The target was a DUF956 family protein from Collinsella.

Target sequence: MAAKRDEGMLNAKVELAVQASVSAGVLLPRRGLLLAGERGVEFRARDGRGYIQIPWEHVGCVRVDLYGRTVRGVEFAVEDNRRFMFLVSDGVELVRLLNRRLGRAKLVPARHALSALQRK

Starting minibinder sequence: QPIRVGFGDDPDAAPPSLSKSKVEFLSRLLDIFEKKKVKPEFLEIIKEELKKHGLENLFEAFKKFMKDN

Here is the predicted structure of the unmutated complex.
Amino acid sequence: MAAKRDEGMLNAKVELAVQASVSAGVLLPRRGLLLAGERGVEFRARDGRGYIQIPWEHVGCVRVDLYGRTVRGVEFAVEDNRRFMFLVSDGVELVRLLNRRLGRAKLVPARHALSALQRK
Amino acid sequence: QPIRVGFGDDPDAAPPSLSKSKVEFLSRLLDIFEKKKVKPEFLEIIKEELKKHGLENLFEAFKKFMKDN
């Protein structure tokens, strides 16, 4: 039997929801929600006209854009050299979740931001 | 399960996952919570509103916006 839950949502249980904009791979940035849970991450544009669903098994790595103690965004690198970059309003909890779901080895800092700011 | 993208190609090809009204509702809730912490007594109200919209599976995500103090 196909899954009984709302078939459109990636996650049956959403553990984290943050405001986000997708900024890479599109002509215009779109604001929306980034939802994370047991199966992966799902972006939904606020106007209902944009959706991205990325199951955890397709994530090769995540680049974390750190600026001081702030996470400005995350970039999911998936198969076929595709990348999805999200700017987020509150990224610390997101990175903690990503660390638990994907493991430390898949989380890489954006080199120019992390090294310059973390010396202090 | 495959990566699904309905962005920038066909605005009518939105998946049947979340309706526009549900996304707007969630966006309004997040706007409120990100601008100010919510007292624990509002948890039951939020839970009921999520249930009314068929979004009970997101309740855990909103518990993190509660005041710590």

All structures and binding effects described here were computed, and none was measured.

## Variant 1

Leu58Ala, in the binder's third helix, reduced predicted binding relative to the starting design, which served as the first reference. Leucine had rested against target Val14. With alanine the complex could not be modelled reliably, perhaps because a methyl group was too short to maintain this hydrophobic contact.

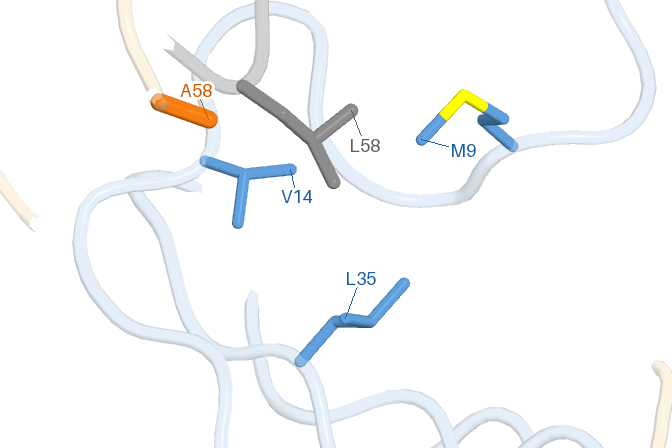
Leu58Ala overlaid on the earlier pose near target Met9, Val14 and Leu35, with the old side chain gray, the new one orange and target residues blue. In every panel, a dashed line is a polar contact in that particular model; only those that persist from model to model count as bonds in the text.

## Variant 2

Phe33Tyr, in the first helix, increased predicted affinity and became the reference. Phenylalanine had made no consistent target contact, whereas tyrosine lay against target Ala17 and Leu33. The added hydroxyl may have favored a better ring position, although contacts also shifted elsewhere, including the loss of hydrogen bonds from binder Ser17 and Leu18.

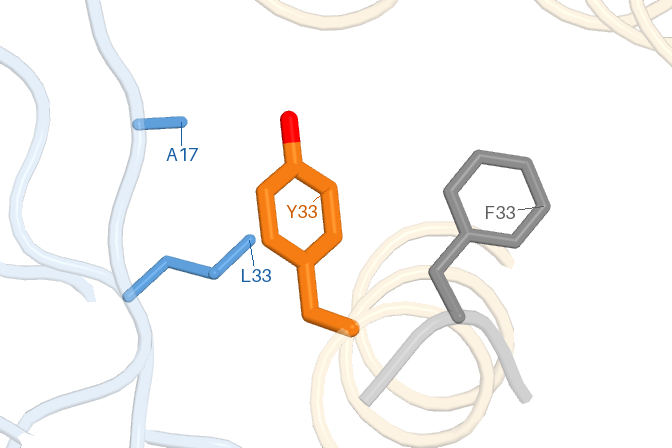
Phe33Tyr beside target Ala17 and Leu33, with the old binder overlaid on the new pose.

## Variant 3

Ala61Pro was predicted to impair binding severely. The alanine, in the third helix, had fitted against target Val14 and Leu16, and no dependable binding arrangement emerged without it. Proline lacks a backbone amide hydrogen and probably distorted the helix where it met the target.

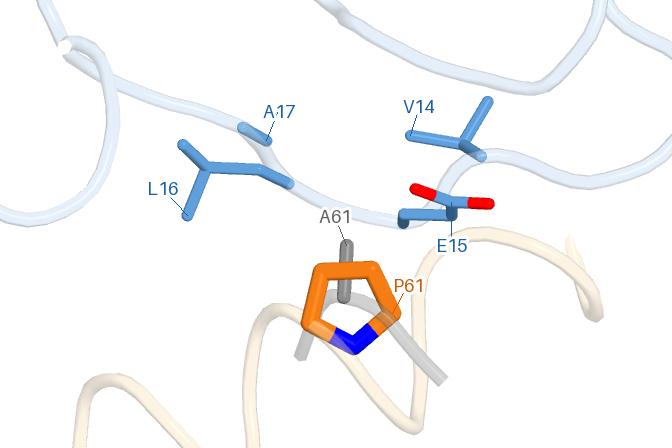
Ala61Pro near target Val14 and Leu16.

## Variant 4

Ile3Gln came out far behind in the prediction. From the loop preceding the binder's strand, isoleucine had contacted target His58, Val78 and Phe84. Glutamine left the binder's placement uncertain, suggesting that a polar amide was ill suited to this largely nonpolar patch.

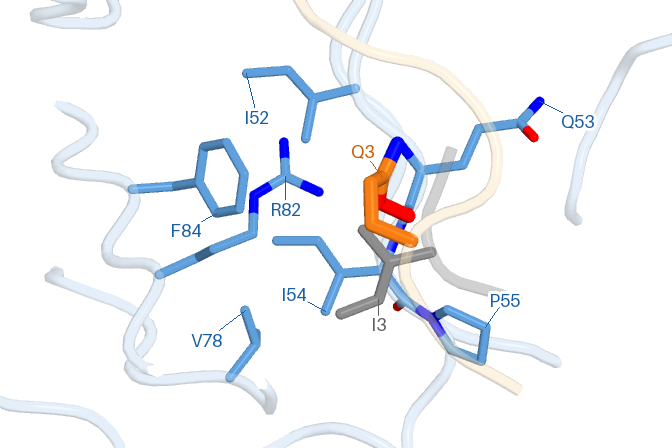
Ile3Gln near target Ile54, Val78 and Phe84.

## Variant 5

With Phe7Leu, in the binder's strand, predicted affinity decreased. The ring had lain against target Arg30, Gly50 and Ile52, while leucine only grazed target Arg49. Hydrophobicity alone appeared insufficient here without the reach and flat surface of an aromatic side chain.

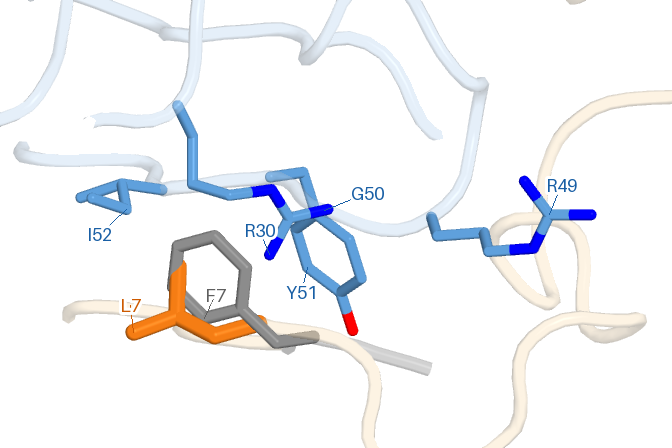
Phe7Leu near target Arg30, Arg49, Gly50 and Ile52.

## Variant 6

Ile3Ala greatly reduced predicted binding. Like glutamine in this loop position, alanine yielded no reliable complex in place of isoleucine's contacts with target His58, Val78 and Phe84. The two results implied that the site required both nonpolar character and bulk.

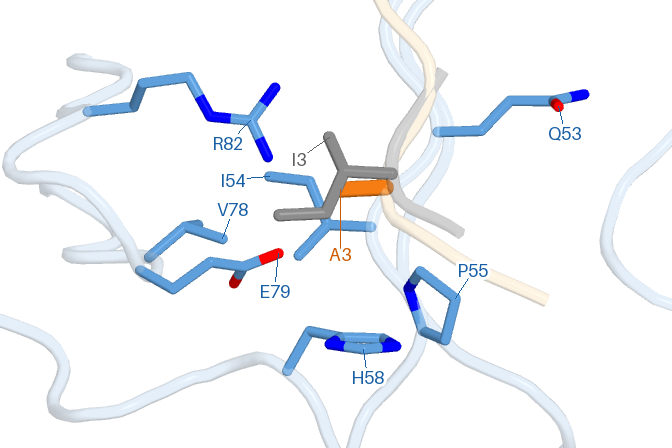
Ile3Ala near target His58 and Val78.

## Variant 7

Leu30Glu + Asp31Tyr + Asn57Phe sharply decreased predicted affinity. In the first helix, Leu30 had contacted target Gln19, Gly32, Leu33 and Arg46, and Asp31 had formed a salt bridge with that arginine. At the third helix, Asn57 had hydrogen-bonded to the backbone of target Asn11 and Val14. The variant could not be placed with confidence. Burying a charge, breaking the salt bridge or losing the asparagine amide could each have contributed.

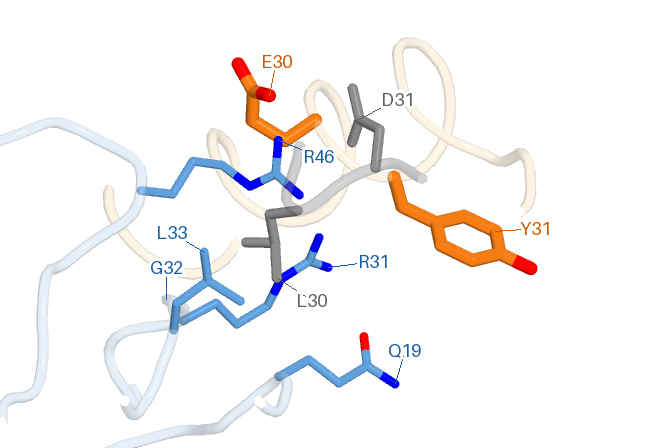
Leu30Glu + Asp31Tyr overlaid on the earlier pose near target Gln19, Leu33 and Arg46.

## Variant 8

Lys64Tyr, in the third helix, came out behind the reference in the prediction. Tyrosine preserved lysine's contacts with target Leu16 and Glu93 but could not form its salt bridge to the glutamate. The positive charge therefore seemed useful, although binder Tyr33 also lost contact with target Ala17.

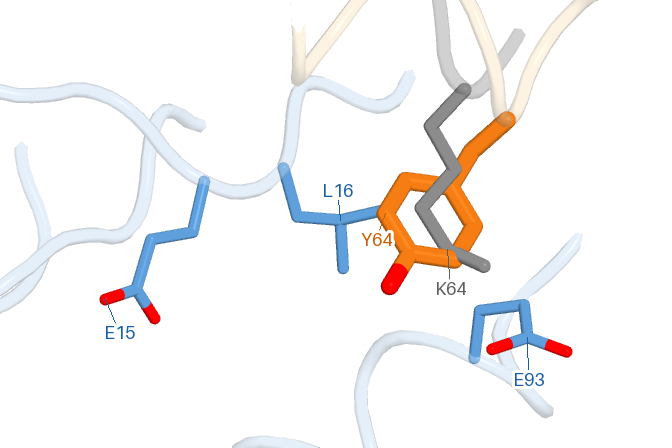
Lys64Tyr beside target Leu16 and Glu93.

## Variant 9

For Leu18Ile + Glu34Ser + Lys36Arg, predicted binding was greatly reduced. Leu18, in the loop before the first helix, had touched target Met9 and Arg44. Glu34, within that helix, had met target Gln19 and formed salt bridges with target Arg31 and Arg46, while Lys36, in a later loop, had no persistent contact. The resulting complex was poorly defined. Loss of the acidic side chain was a plausible cause, but no edit was tested alone.

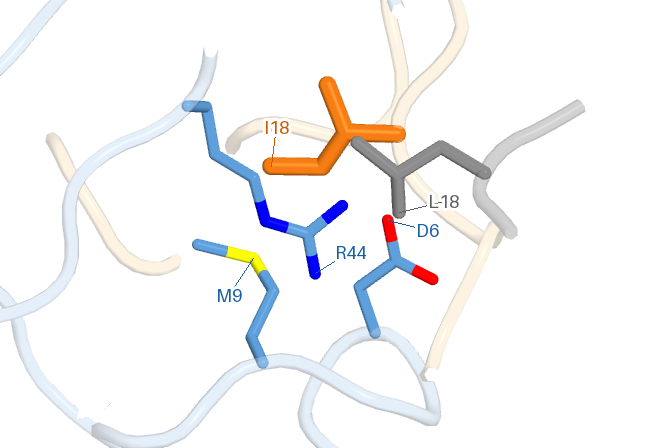
Leu18Ile near target Asp6, Met9 and Arg44.

## Variant 10

Phe7Trp was predicted to improve binding and joined Tyr33 in the reference. Tryptophan kept this strand position's contacts with target Arg30, Gly50 and Ile52, extended to target Val22, Ala24 and Phe43, and added a hydrogen bond from its backbone to Arg30. The larger ring system probably filled the site more completely, consistent with the poorer result for leucine.

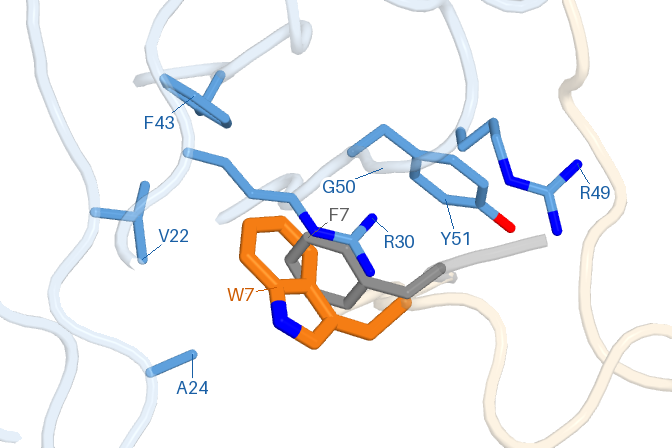
Phe7Trp among target Val22, Ala24, Arg30, Phe43 and Gly50.

## Variant 11

Leu30Phe, in the first helix, produced a large decrease in predicted affinity. Phenylalanine retained leucine's contacts with target Gln19, Gly32, Leu33 and Arg46 and also reached target Arg31. However, binder Ser27 lost a hydrogen bond to target Arg46, and binder Lys64 parted from target Leu16. With these neighbors, the ring may have been accommodated only at the expense of other interactions.

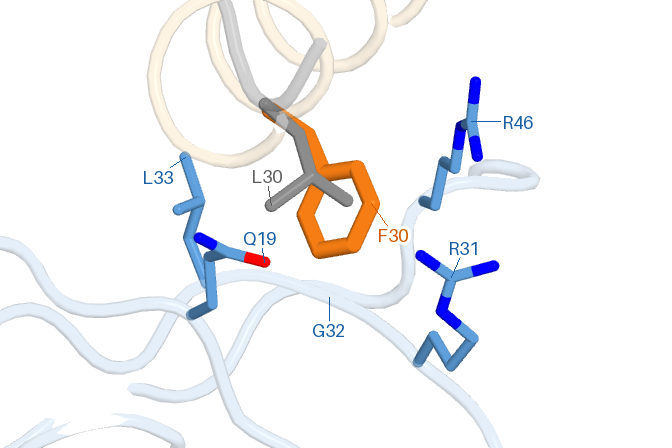
Leu30Phe beside target Gln19, Arg31, Leu33 and Arg46.

## Variant 12

Tyr33Gln was predicted to impair binding substantially. Glutamine maintained no contact with the target, giving up those made from the first helix to target Ala17 and Leu33. Since phenylalanine had also fared worse than tyrosine, neither a ring nor a polar group seemed as effective as the two combined.

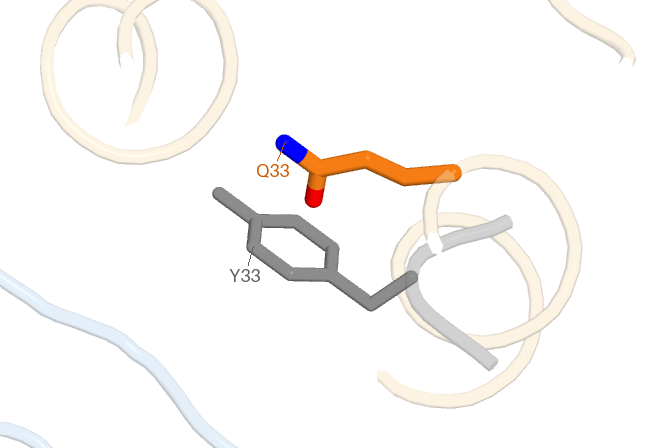
Tyr33Gln, with the old binder overlaid on the new pose and no target residue close enough to be drawn.

## Variant 13

Pro15Asn left predicted binding essentially unchanged and was not retained. In the loop between the strand and first helix, proline had only brushed target Tyr51, to which asparagine formed a hydrogen bond through its backbone. Greater loop flexibility may have offset any benefit.

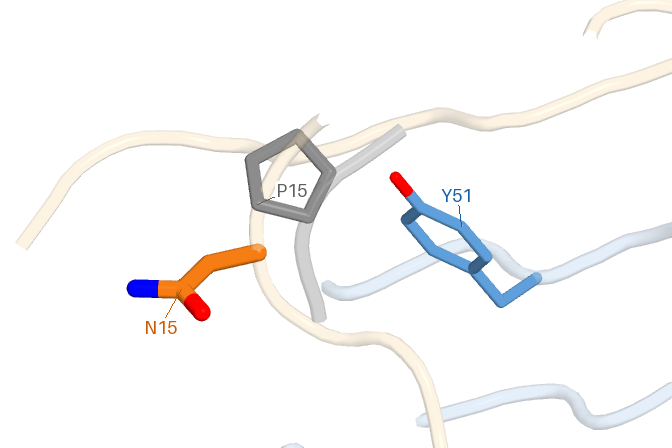
Pro15Asn beside target Tyr51.

## Variant 14

Leu58Phe came out behind in the prediction. The ring kept leucine's contacts from the third helix to target Val14 and Leu35 and added target Met9. Amid other shifts, binder Trp7 lost target Ala24 and binder Ser27 lost a hydrogen bond to target Arg46. Taken with the alanine result, this suggested a site best fitted by a medium-sized hydrophobic residue.

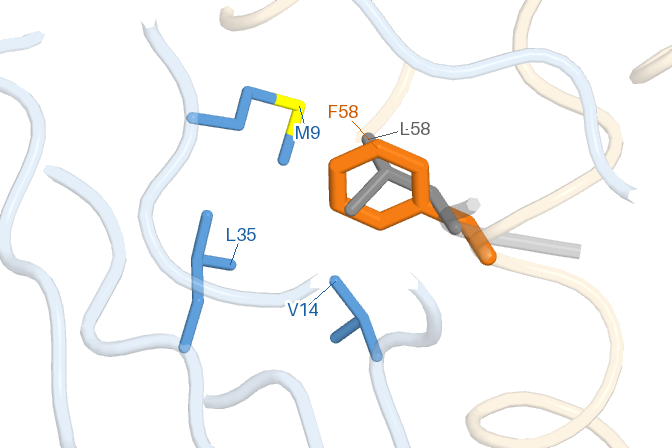
Leu58Phe beside target Met9, Val14 and Leu35.

## Variant 15

Predicted affinity decreased steeply with Trp7Glu. Glutamate made only glancing contact with target Arg49 and Gly50, abandoning most of the surface that tryptophan had covered from the strand. Although target Arg30 was nearby, no salt bridge appeared, and the site evidently preferred aromatic bulk to a complementary charge.

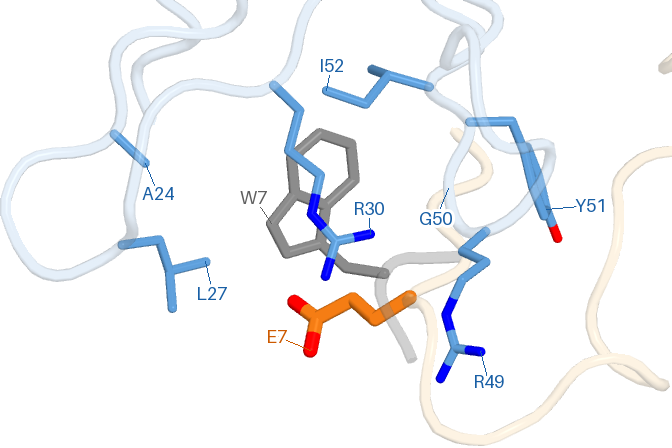
Trp7Glu near target Arg30, Arg49, Gly50 and Ile52.

## Variant 16

Gly8Ser + Ser27Gly + Leu30Phe came out ahead in the prediction and became the reference. Just beyond the strand, Gly8 had scarcely met target Arg49, whereas serine hydrogen-bonded to that residue's backbone through both its own backbone and its hydroxyl. In the first helix, Gly27 gave up serine's hydrogen bonds to target Arg46, and Phe30 again added target Arg31 to leucine's contacts. Binder Glu34 lost its salt bridge to target Arg46.

Because Leu30Phe alone had greatly reduced predicted binding, one or both accompanying edits must have compensated. Glycine, about a helical turn away, may have made room for the ring, or Ser8 may have secured the end of the strand. Their contributions were not separated.

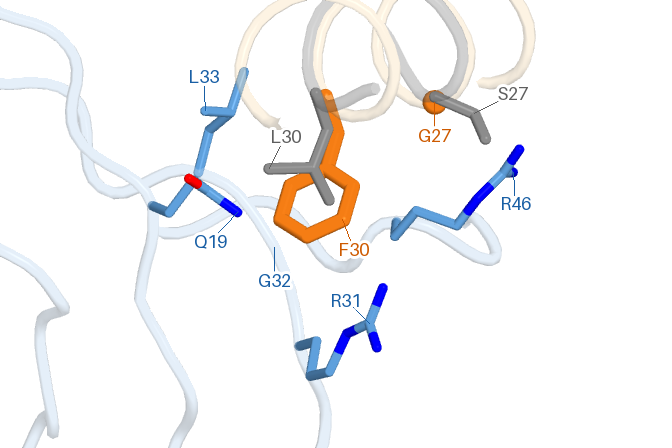
Ser27Gly + Leu30Phe near target Gln19, Arg31, Leu33 and Arg46.

## Variant 17

With Val5Glu, predicted binding stayed about the same, and the reference was kept. Valine, in the strand, had contacted target Ile52 and Phe84. Glutamate retained Ile52 but exchanged Phe84 for a salt bridge with target Arg82, which apparently balanced the lost hydrophobic contact.

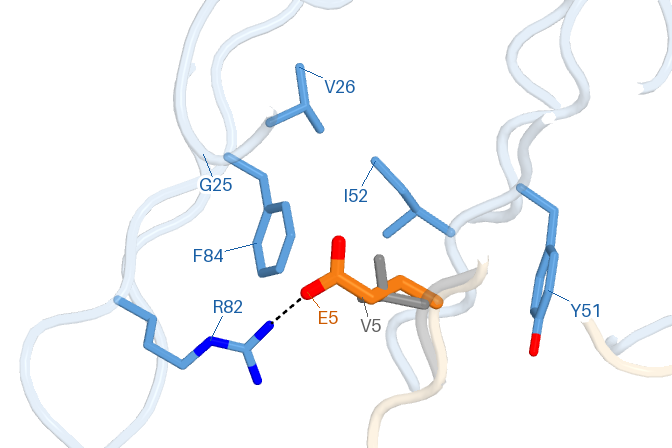
Val5Glu near target Ile52, Arg82 and Phe84.

## Requirements of the target

The best design was variant 16, carrying Phe7Trp + Gly8Ser + Ser27Gly + Leu30Phe + Phe33Tyr. Its interface was modelled with confidence, and it came out far ahead of the starting design in the prediction.

Final sequence: QPIRVGWSDDPDAAPPSLSKSKVEFLGRLFDIYEKKKVKPEFLEIIKEELKKHGLENLFEAFKKFMKDN

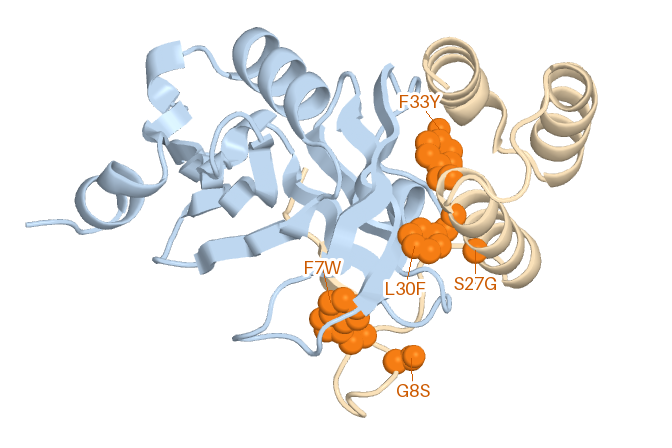
The final complex, with the target pale blue, the binder pale orange and side chains that differ from the start shown as orange spheres.

The predictions favored a binder strand paired with the backbone of target Tyr51 and Gln53, anchored by a bulky aliphatic residue at binder position 3 and a large aromatic at position 7, with tryptophan the best tried. Smaller or polar replacements at these anchors were disfavored, whereas positions 5 and 15 tolerated the polar residues tested.

In the first helix, the predictions favored Tyr33 against target Ala17 and Leu33. Phe30 was supported only in the company of Ser8 and Gly27. Acidic residues at positions 31 and 34 complemented target Arg46 and Arg31, although their importance was inferred only from combined edits.

In the third helix, the predictions favored Leu58 and Ala61 over the hydrophobic surface of target Val14, Leu16 and Leu35, with a positive charge at position 64 facing target Glu93. They argued against proline within this helix, against shrinking or enlarging Leu58, and against assuming that a larger side chain would help merely because it touched more of the target.